The target is a C-type lectin domain-containing protein from Percomorphaceae: MILLLFLFSLALGAPSESPSDGNEVTLQCDDHRVKLLRGSCPPFWYSFNGRCYKYVATHMSWADAELYCVSQRANLVSIHSREEEEFVKSLIKNFDHAQRYTWIGLSDLHKEGRWMWSDGCAVSFTHWNAGEPNNGLGGKTEHCVHSIGDLNKWNDQQCSLNLPSVCATRINCP

The starting binder is a nanobody, numbered sequentially along its chain: DVQLQASGGGSVQAGGSLRLSCVASQNISDFLETGWYRQVPGSQRERVALIIEDQTLYAGSVEGRFTISRDNAKNSIYLQMNNLKPEDSAVYYCRARGKGEYWGQGTQVTVSS

A model of the two together, with the target as the first chain:
Amino acid sequence: MILLLFLFSLALGAPSESPSDGNEVTLQCDDHRVKLLRGSCPPFWYSFNGRCYKYVATHMSWADAELYCVSQRANLVSIHSREEEEFVKSLIKNFDHAQRYTWIGLSDLHKEGRWMWSDGCAVSFTHWNAGEPNNGLGGKTEHCVHSIGDLNKWNDQQCSLNLPSVCATRINCP
Amino acid sequence: DVQLQASGGGSVQAGGSLRLSCVASQNISDFLETGWYRQVPGSQRERVALIIEDQTLYAGSVEGRFTISRDNAKNSIYLQMNNLKPEDSAVYYCRARGKGEYWGQGTQVTVSS
Repeated sequence: MILLLFLFSLALGAPSESPSDGNEVTLQCDDHRVKLLRGSCPPFWYSFNGRCYKYVATHMSWADAELYCVSQRANLVSIHSREEEEFVKSLIKNFDHAQRYTWIGLSDLHKEGRWMWSDGCAVSFTHWNAGEPNNGLGGKTEHCVHSIGDLNKWNDQQCSLNLPSVCATRINCP
Repeated sequence: DVQLQASGGGSVQAGGSLRLSCVASQNISDFLETGWYRQVPGSQRERVALIIEDQTLYAGSVEGRFTISRDNAKNSIYLQMNNLKPEDSAVYYCRARGKGEYWGQGTQVTVSS
């Protein structure tokens, strides 16, 4: 469990002290170093363009992951630009070097083929992997979206799959 | 380079069973996703069964009839297909995804009514 507060820095080869208020995690593992800034976000949430994000390592279904984010006054992340997507990828890589599949807030649970963010924002930016969406496993009507780690692209999958996730605080939608 | 060798296809009557095997040239525990796909001529390949982080997922049309499994010691992935129906007739392909995406050769399954 890398995400439980103080373990995330051990996965990146350079241990750091447990973060205190205001501290940032900067890891110098290779030429692809990413600086995650807490800014005004709560402890262990990281800032990008006025929004706060949290990687949740616990494997949960999409619905349980959304409920967890809601308990934190957030939603599963909605992604509105390439720059935001790159930030989310960097956040995931900081806590999971293997960049495993990770839930984001997109689904067509209300109507097949109609993709909607769980936070209610309009869907304007998408980054589907080639050939996606393809309705996950054929014959299933519930589809939820995860990132494909190292490709930084999206795939639709059965919502019952247990994955880690990213929460993001609510915003005025772009 | 990773090689996948699929086998076990054949012809059976409806209600019969087959077991497909896929042997990998390297350790299959290194892949994020492994599974079986199938393709009817003129259609795109469809997902049949997947293993992702030790979780199994099935297409609705095969749930309860097919079982995917893996044996890390033999670098193998299996698909046990029971109660086969004519609509299960297809070429079956195994797939593995890790740093790259790898496909096995197809193995034909033909189910007569």

The site is mostly loops, including target R100, Y101, L137, E142 and L161, with strand residues such as Q157 and a helical piece at D150. All structures and binding changes here are computed, and none is confirmed by measurement. Each candidate carries mutations in the nanobody and is compared with the parent, the best design so far.

## Positions 53, 58 and 59

What do E53->Y, Y58->M and A59->Y do together in CDR2? They are predicted to destabilize the complex. Y53 trades a hydrogen bond to target H59 for packing and a bond to target Y101's backbone. M58's backbone bonds to target Q158, and Y59 moves from target L137 and G138 toward E142, Q157 and Q158. These contacts don't explain the loss.

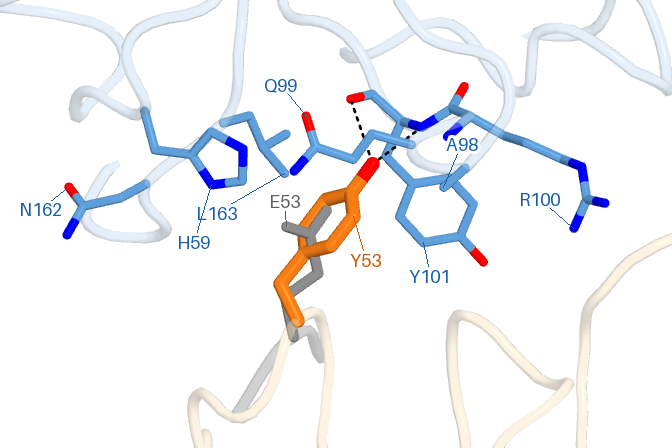
E53->Y near target H59, Q99, Y101 and L163, with the old side chain gray, the new one orange and target residues blue. Dashes in these pictures mark polar contacts in a single prediction; the text follows the consensus of the predictions, so the two can differ.

## Aspartate at 57

How does L57->D fare in CDR2? It is predicted to destabilize the complex greatly, and no reliable pose emerges. The leucine lies against target L137, Q157 and L161, a largely greasy patch that probably cannot compensate for burying a charge.

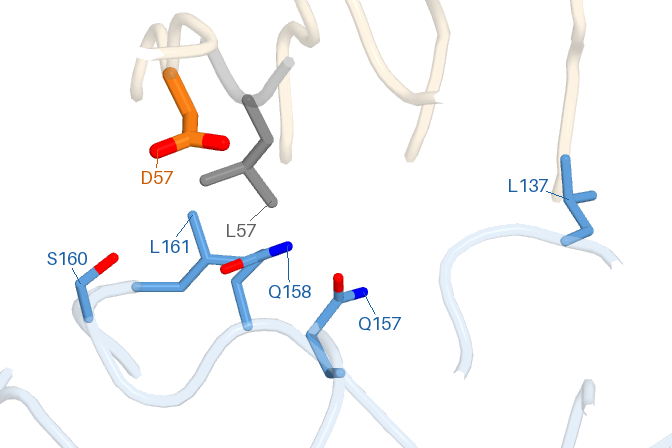
L57->D beside target L137, Q157 and L161.

## Aspartate at 52

What about I52->D, in the same loop? Strong destabilization is predicted, with no dependable binding geometry. The isoleucine rests on target Y101 and L161, and a short, charged side chain likely gives up that hydrophobic contact.

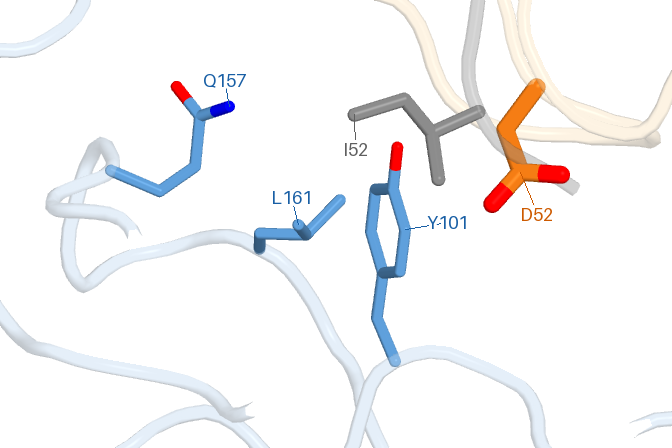
I52->D laid onto the parent's pose, near target Y101 and L161.

## Leucine at 52

And the conservative swap I52->L? This too is predicted to destabilize the complex sharply, leaving the pose uncertain. Leucine is similarly greasy but branches farther from the backbone, which suggests that shape matters against target Y101 and L161.

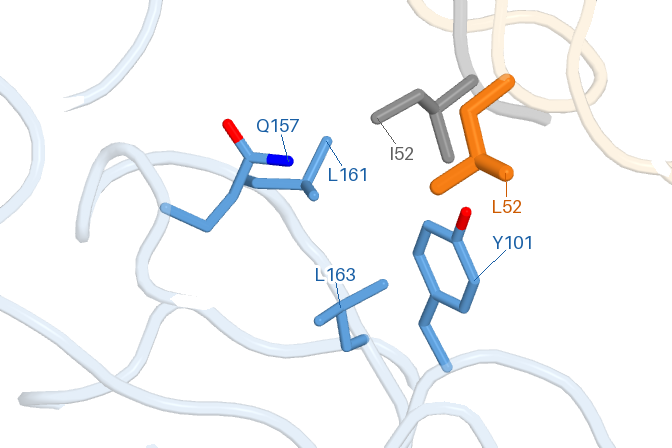
I52->L beside target Y101, L161 and L163.

## Valine at 58

Does Y58->V in CDR2 make a difference? Predicted stability is about unchanged, and the parent stays. The tyrosine only grazes the target, while valine bonds to target Q158 through its backbone. The ring seems to contribute little.

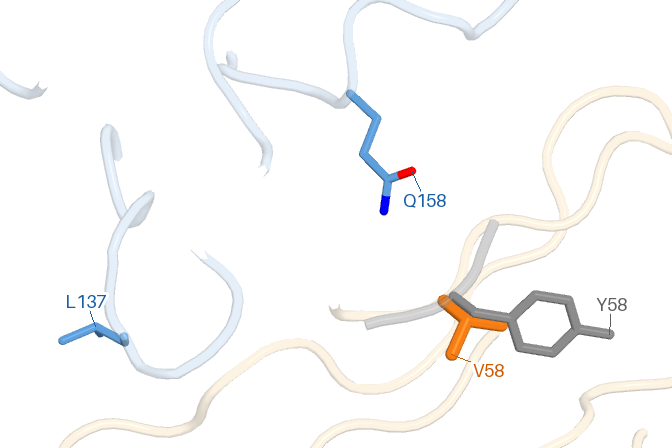
Y58->V near target L137 and Q158.

## Histidine at 50

What happens with L50->H in CDR2? The complex is predicted to be much less stable. Leucine packs against target L137, whereas the more polar histidine only brushes Q157 and Q158. The nanobody shifts, and its framework R47 swaps a salt bridge with target E132 for one with E142. Lost hydrophobic packing may unsettle the fit.

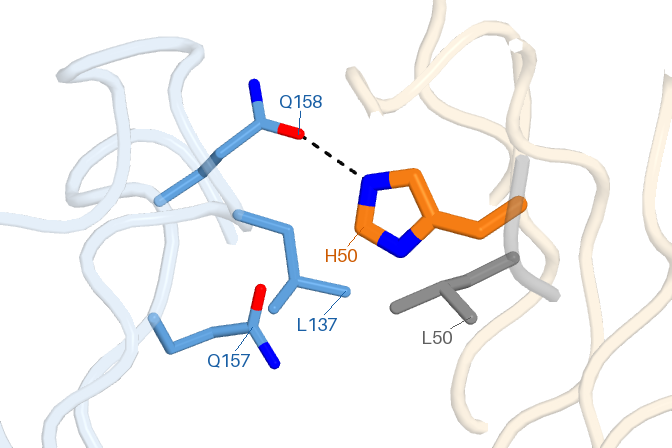
L50->H near target L137, Q157 and Q158.

## Positions 52, 53 and 57

How do I52->A, E53->D and L57->D work together? A large destabilization is predicted, without a credible pose. Both nonpolar side chains against target L161 are shortened. L57->D has a similar effect alone, so this says little about the other mutations.

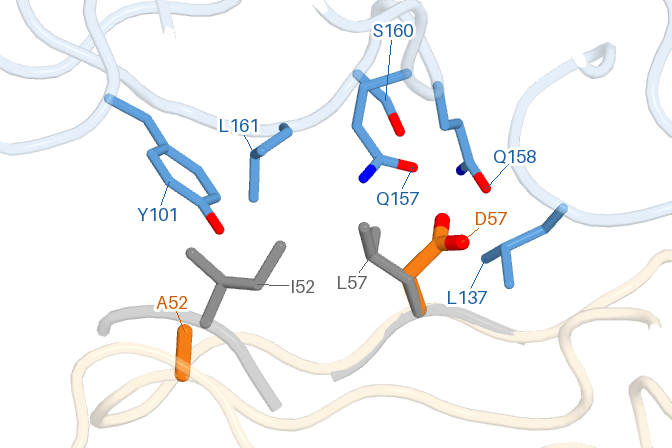
L57->D and I52->A laid onto the parent's pose, near target Y101, L137, Q157 and L161.

## Positions 55, 59 and 97

What comes of Q55->R and A59->M, with R97->Y in CDR3? The set is predicted to destabilize the complex severely, and no clear pose is found. In the parent, Q55 bonds to the backbone of target N162, A59 touches target L137, and R97 pairs with target D150. Disturbing any of these could be responsible.

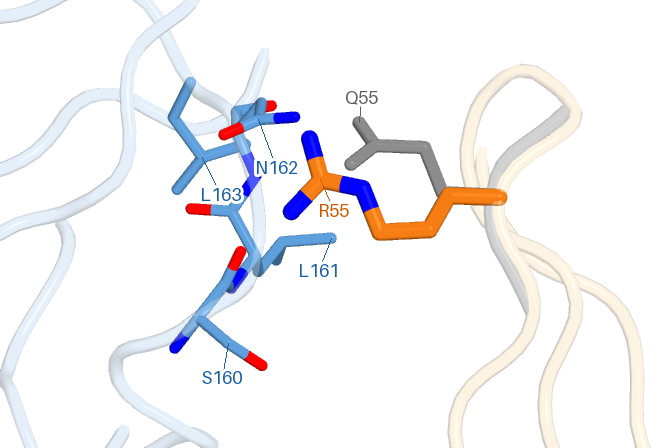
Q55->R laid onto the parent's pose, near target L161 and N162.

## Positions 33, 50 and 59

What if E33->K in CDR1 joins L50->Y and A59->P? Predicted stability falls steeply, and the docking becomes unreliable. Lysine reverses the charge of a residue that hydrogen-bonds to target Y101, tyrosine adds bulk beside target L137, and proline constrains the backbone. Their effects cannot be separated.

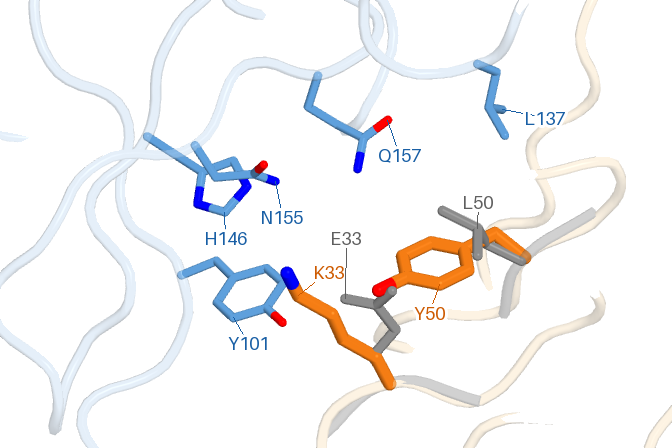
E33->K and L50->Y laid onto the parent's pose, near target Y101, L137 and Q157.

## Positions 30, 52 and 97

How does D30->N in CDR1 fare with I52->L and R97->L? The combination is predicted to be heavily destabilizing, with no convincing pose. D30 has no lasting target contact, and leucine at 97 cannot form a salt bridge with target D150. Still, I52->L alone could account for the result.

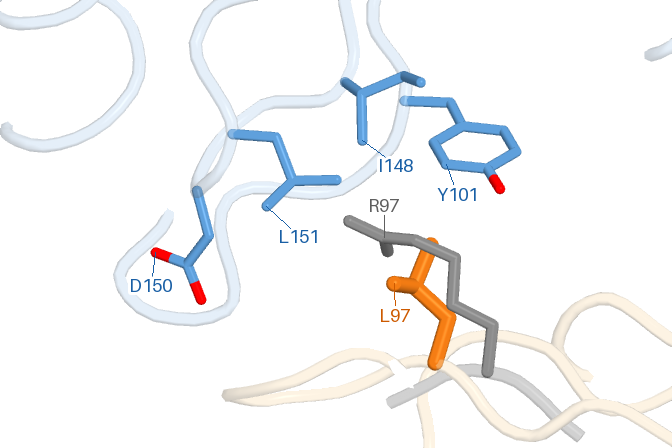
R97->L near target Y101, I148, D150 and L151.

## Tyrosine at 59

What does A59->Y do by itself? It is predicted to stabilize the complex, and this candidate becomes the parent. Alanine touches target L137 and G138, while tyrosine reaches across to pack on target E142 and Q158 and hydrogen-bond to Q157. Binder E53 also gains a salt bridge with target R100.

A large ring with a polar tip seems to suit this polar surface. The first candidate's setback therefore probably involves its other mutations.

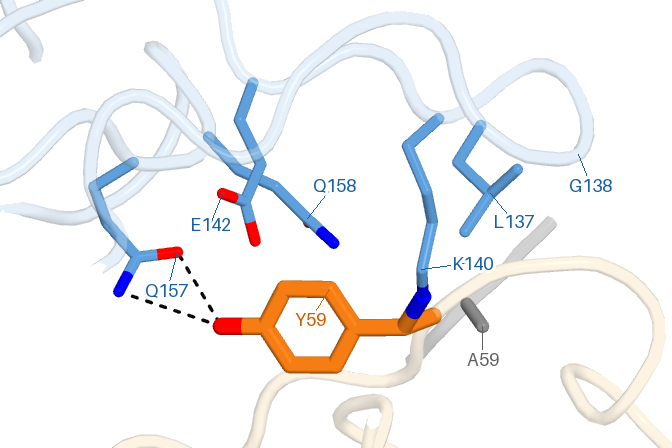
A59->Y among target L137, G138, E142, Q157 and Q158.

## Aspartate at 53

What does E53->D change? Predicted stability holds about level, so E53 stays. The shorter acid loses the hydrogen bond to target H59 but keeps the salt bridge with target R100, hinting that charge matters more than reach.

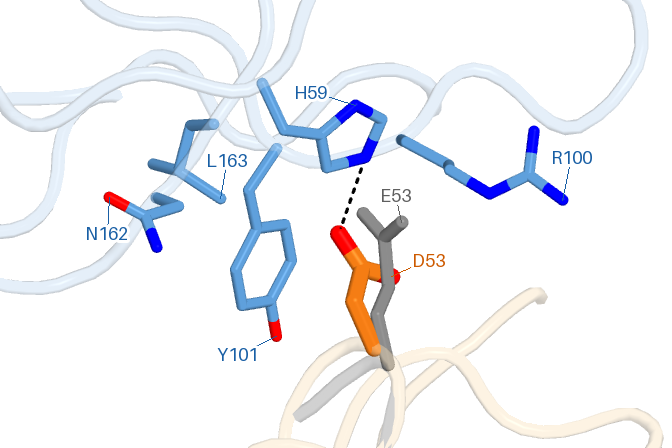
E53->D near target H59 and R100.

## Positions 33, 55 and 57

Where do E33->D, Q55->F and L57->Q lead? They are predicted to destabilize the complex badly, and no trustworthy pose results. Aspartate may fall short of target Y101, phenylalanine lacks a polar group for the backbone of target N162, and glutamine puts an amide against target L161. No mutation can be singled out.

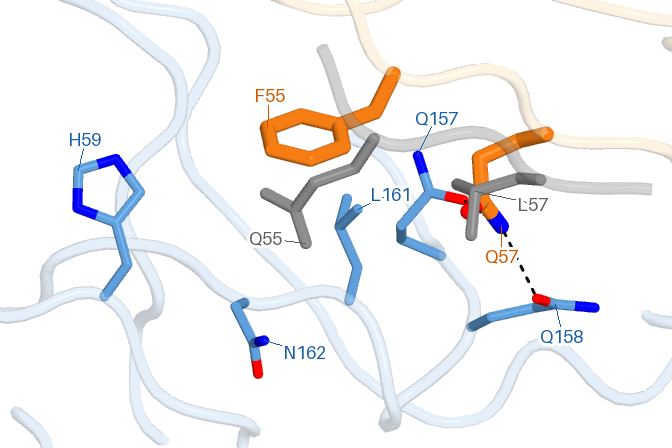
L57->Q and Q55->F near target Q157, L161 and N162.

## Isoleucine at 57

How does L57->I compare? It is predicted to destabilize the complex. Isoleucine keeps the contacts with target Q157 and L161 and adds Q158, while binder Y59 loses its packing on Q158 and bonds to target E142. The new branch may compete with the tyrosine, so shape appears to matter here alongside hydrophobicity.

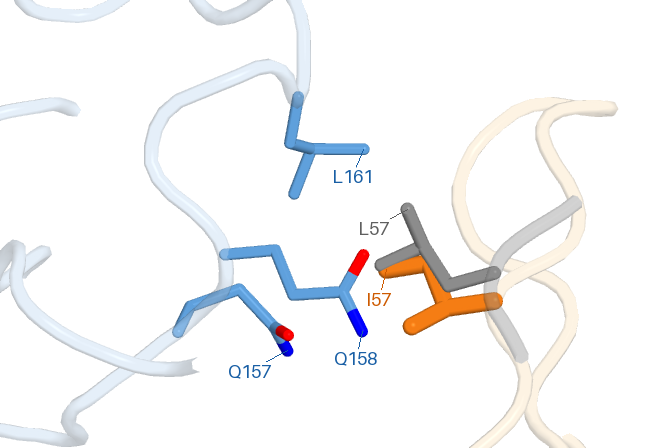
L57->I beside target Q157, Q158 and L161.

## Positions 59, 97 and 98

What about Y59->W, with R97->H and G98->H in CDR3? Together they are predicted to stabilize the complex, and all are carried into the new parent. W59 keeps the packing on target E142 and Q158, and hydrogen-bonds to E142 instead of Q157.

In the outgoing parent, R97 packs only on target I148. H97 also nestles against target Y101, D150 and L151, hydrogen-bonding to Y101 and D150. Binder H98 makes no persistent contact, but binder E101 now reaches target N129 and L151. A compact polar ring plausibly suits this mixed surface, though no mutation's share is isolated.

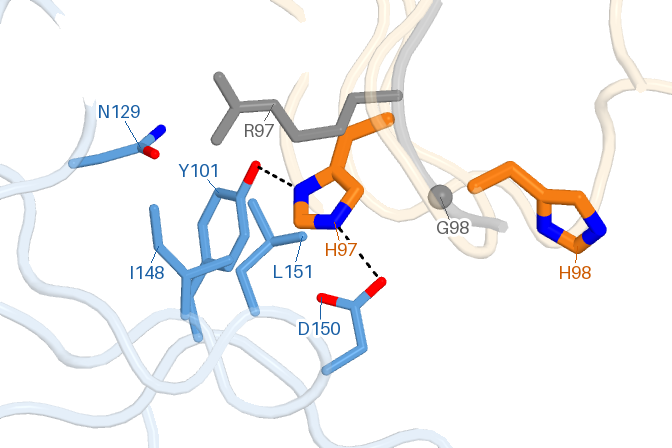
R97->H and G98->H near target Y101, I148, D150 and L151.

## Threonine at 32

What is the effect of L32->T in CDR1? The prediction is a less stable complex, so leucine stays. Leucine spans target R100 and Y101, but threonine reaches only Y101. Binder E53 loses its salt bridge with R100, and binder H97 its hydrogen bond to Y101, suggesting that leucine helps position both target residues.

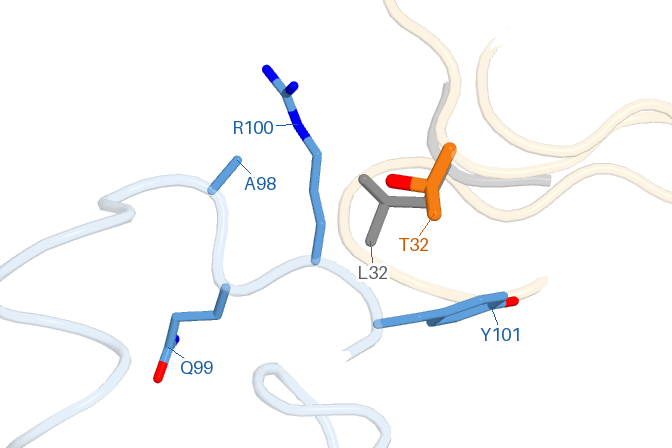
L32->T beside target R100 and Y101.

## What this target wants

The best design carries A59->W, R97->H and G98->H, and is predicted to form a far more stable complex than the start: DVQLQASGGGSVQAGGSLRLSCVASQNISDFLETGWYRQVPGSQRERVALIIEDQTLYWGSVEGRFTISRDNAKNSIYLQMNNLKPEDSAVYYCRAHHKGEYWGQGTQVTVSS

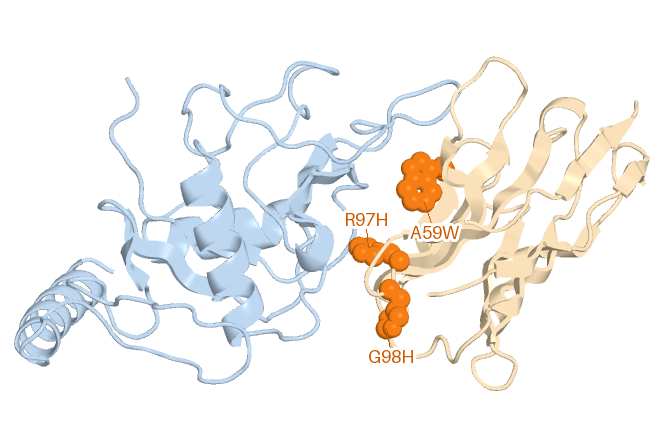
The final complex, with the target pale blue, the binder pale orange and side chains that differ from the start as orange spheres.

The predictions favor precisely shaped hydrophobic side chains on the binder: I52 against target Y101 and L161, L57 against L161, and L32 across target R100 and Y101. They also favor a large aromatic at 59, over target E142 and Q158, and keeping leucine at 50. Histidine at 97, bonding to target Y101 and D150, is favored as part of a combination.

Around these, the modelled interface keeps binder E33 bonded to target Y101, binder Q55 to the backbone of target N162, and binder R47 paired with target E132 and E142. Either acid serves at 53, facing target R100, and 58 tolerates valine.

The predictions argue against acids at 52 or 57, histidine at 50, threonine at 32, and even exchanging leucine and isoleucine at 52 or 57.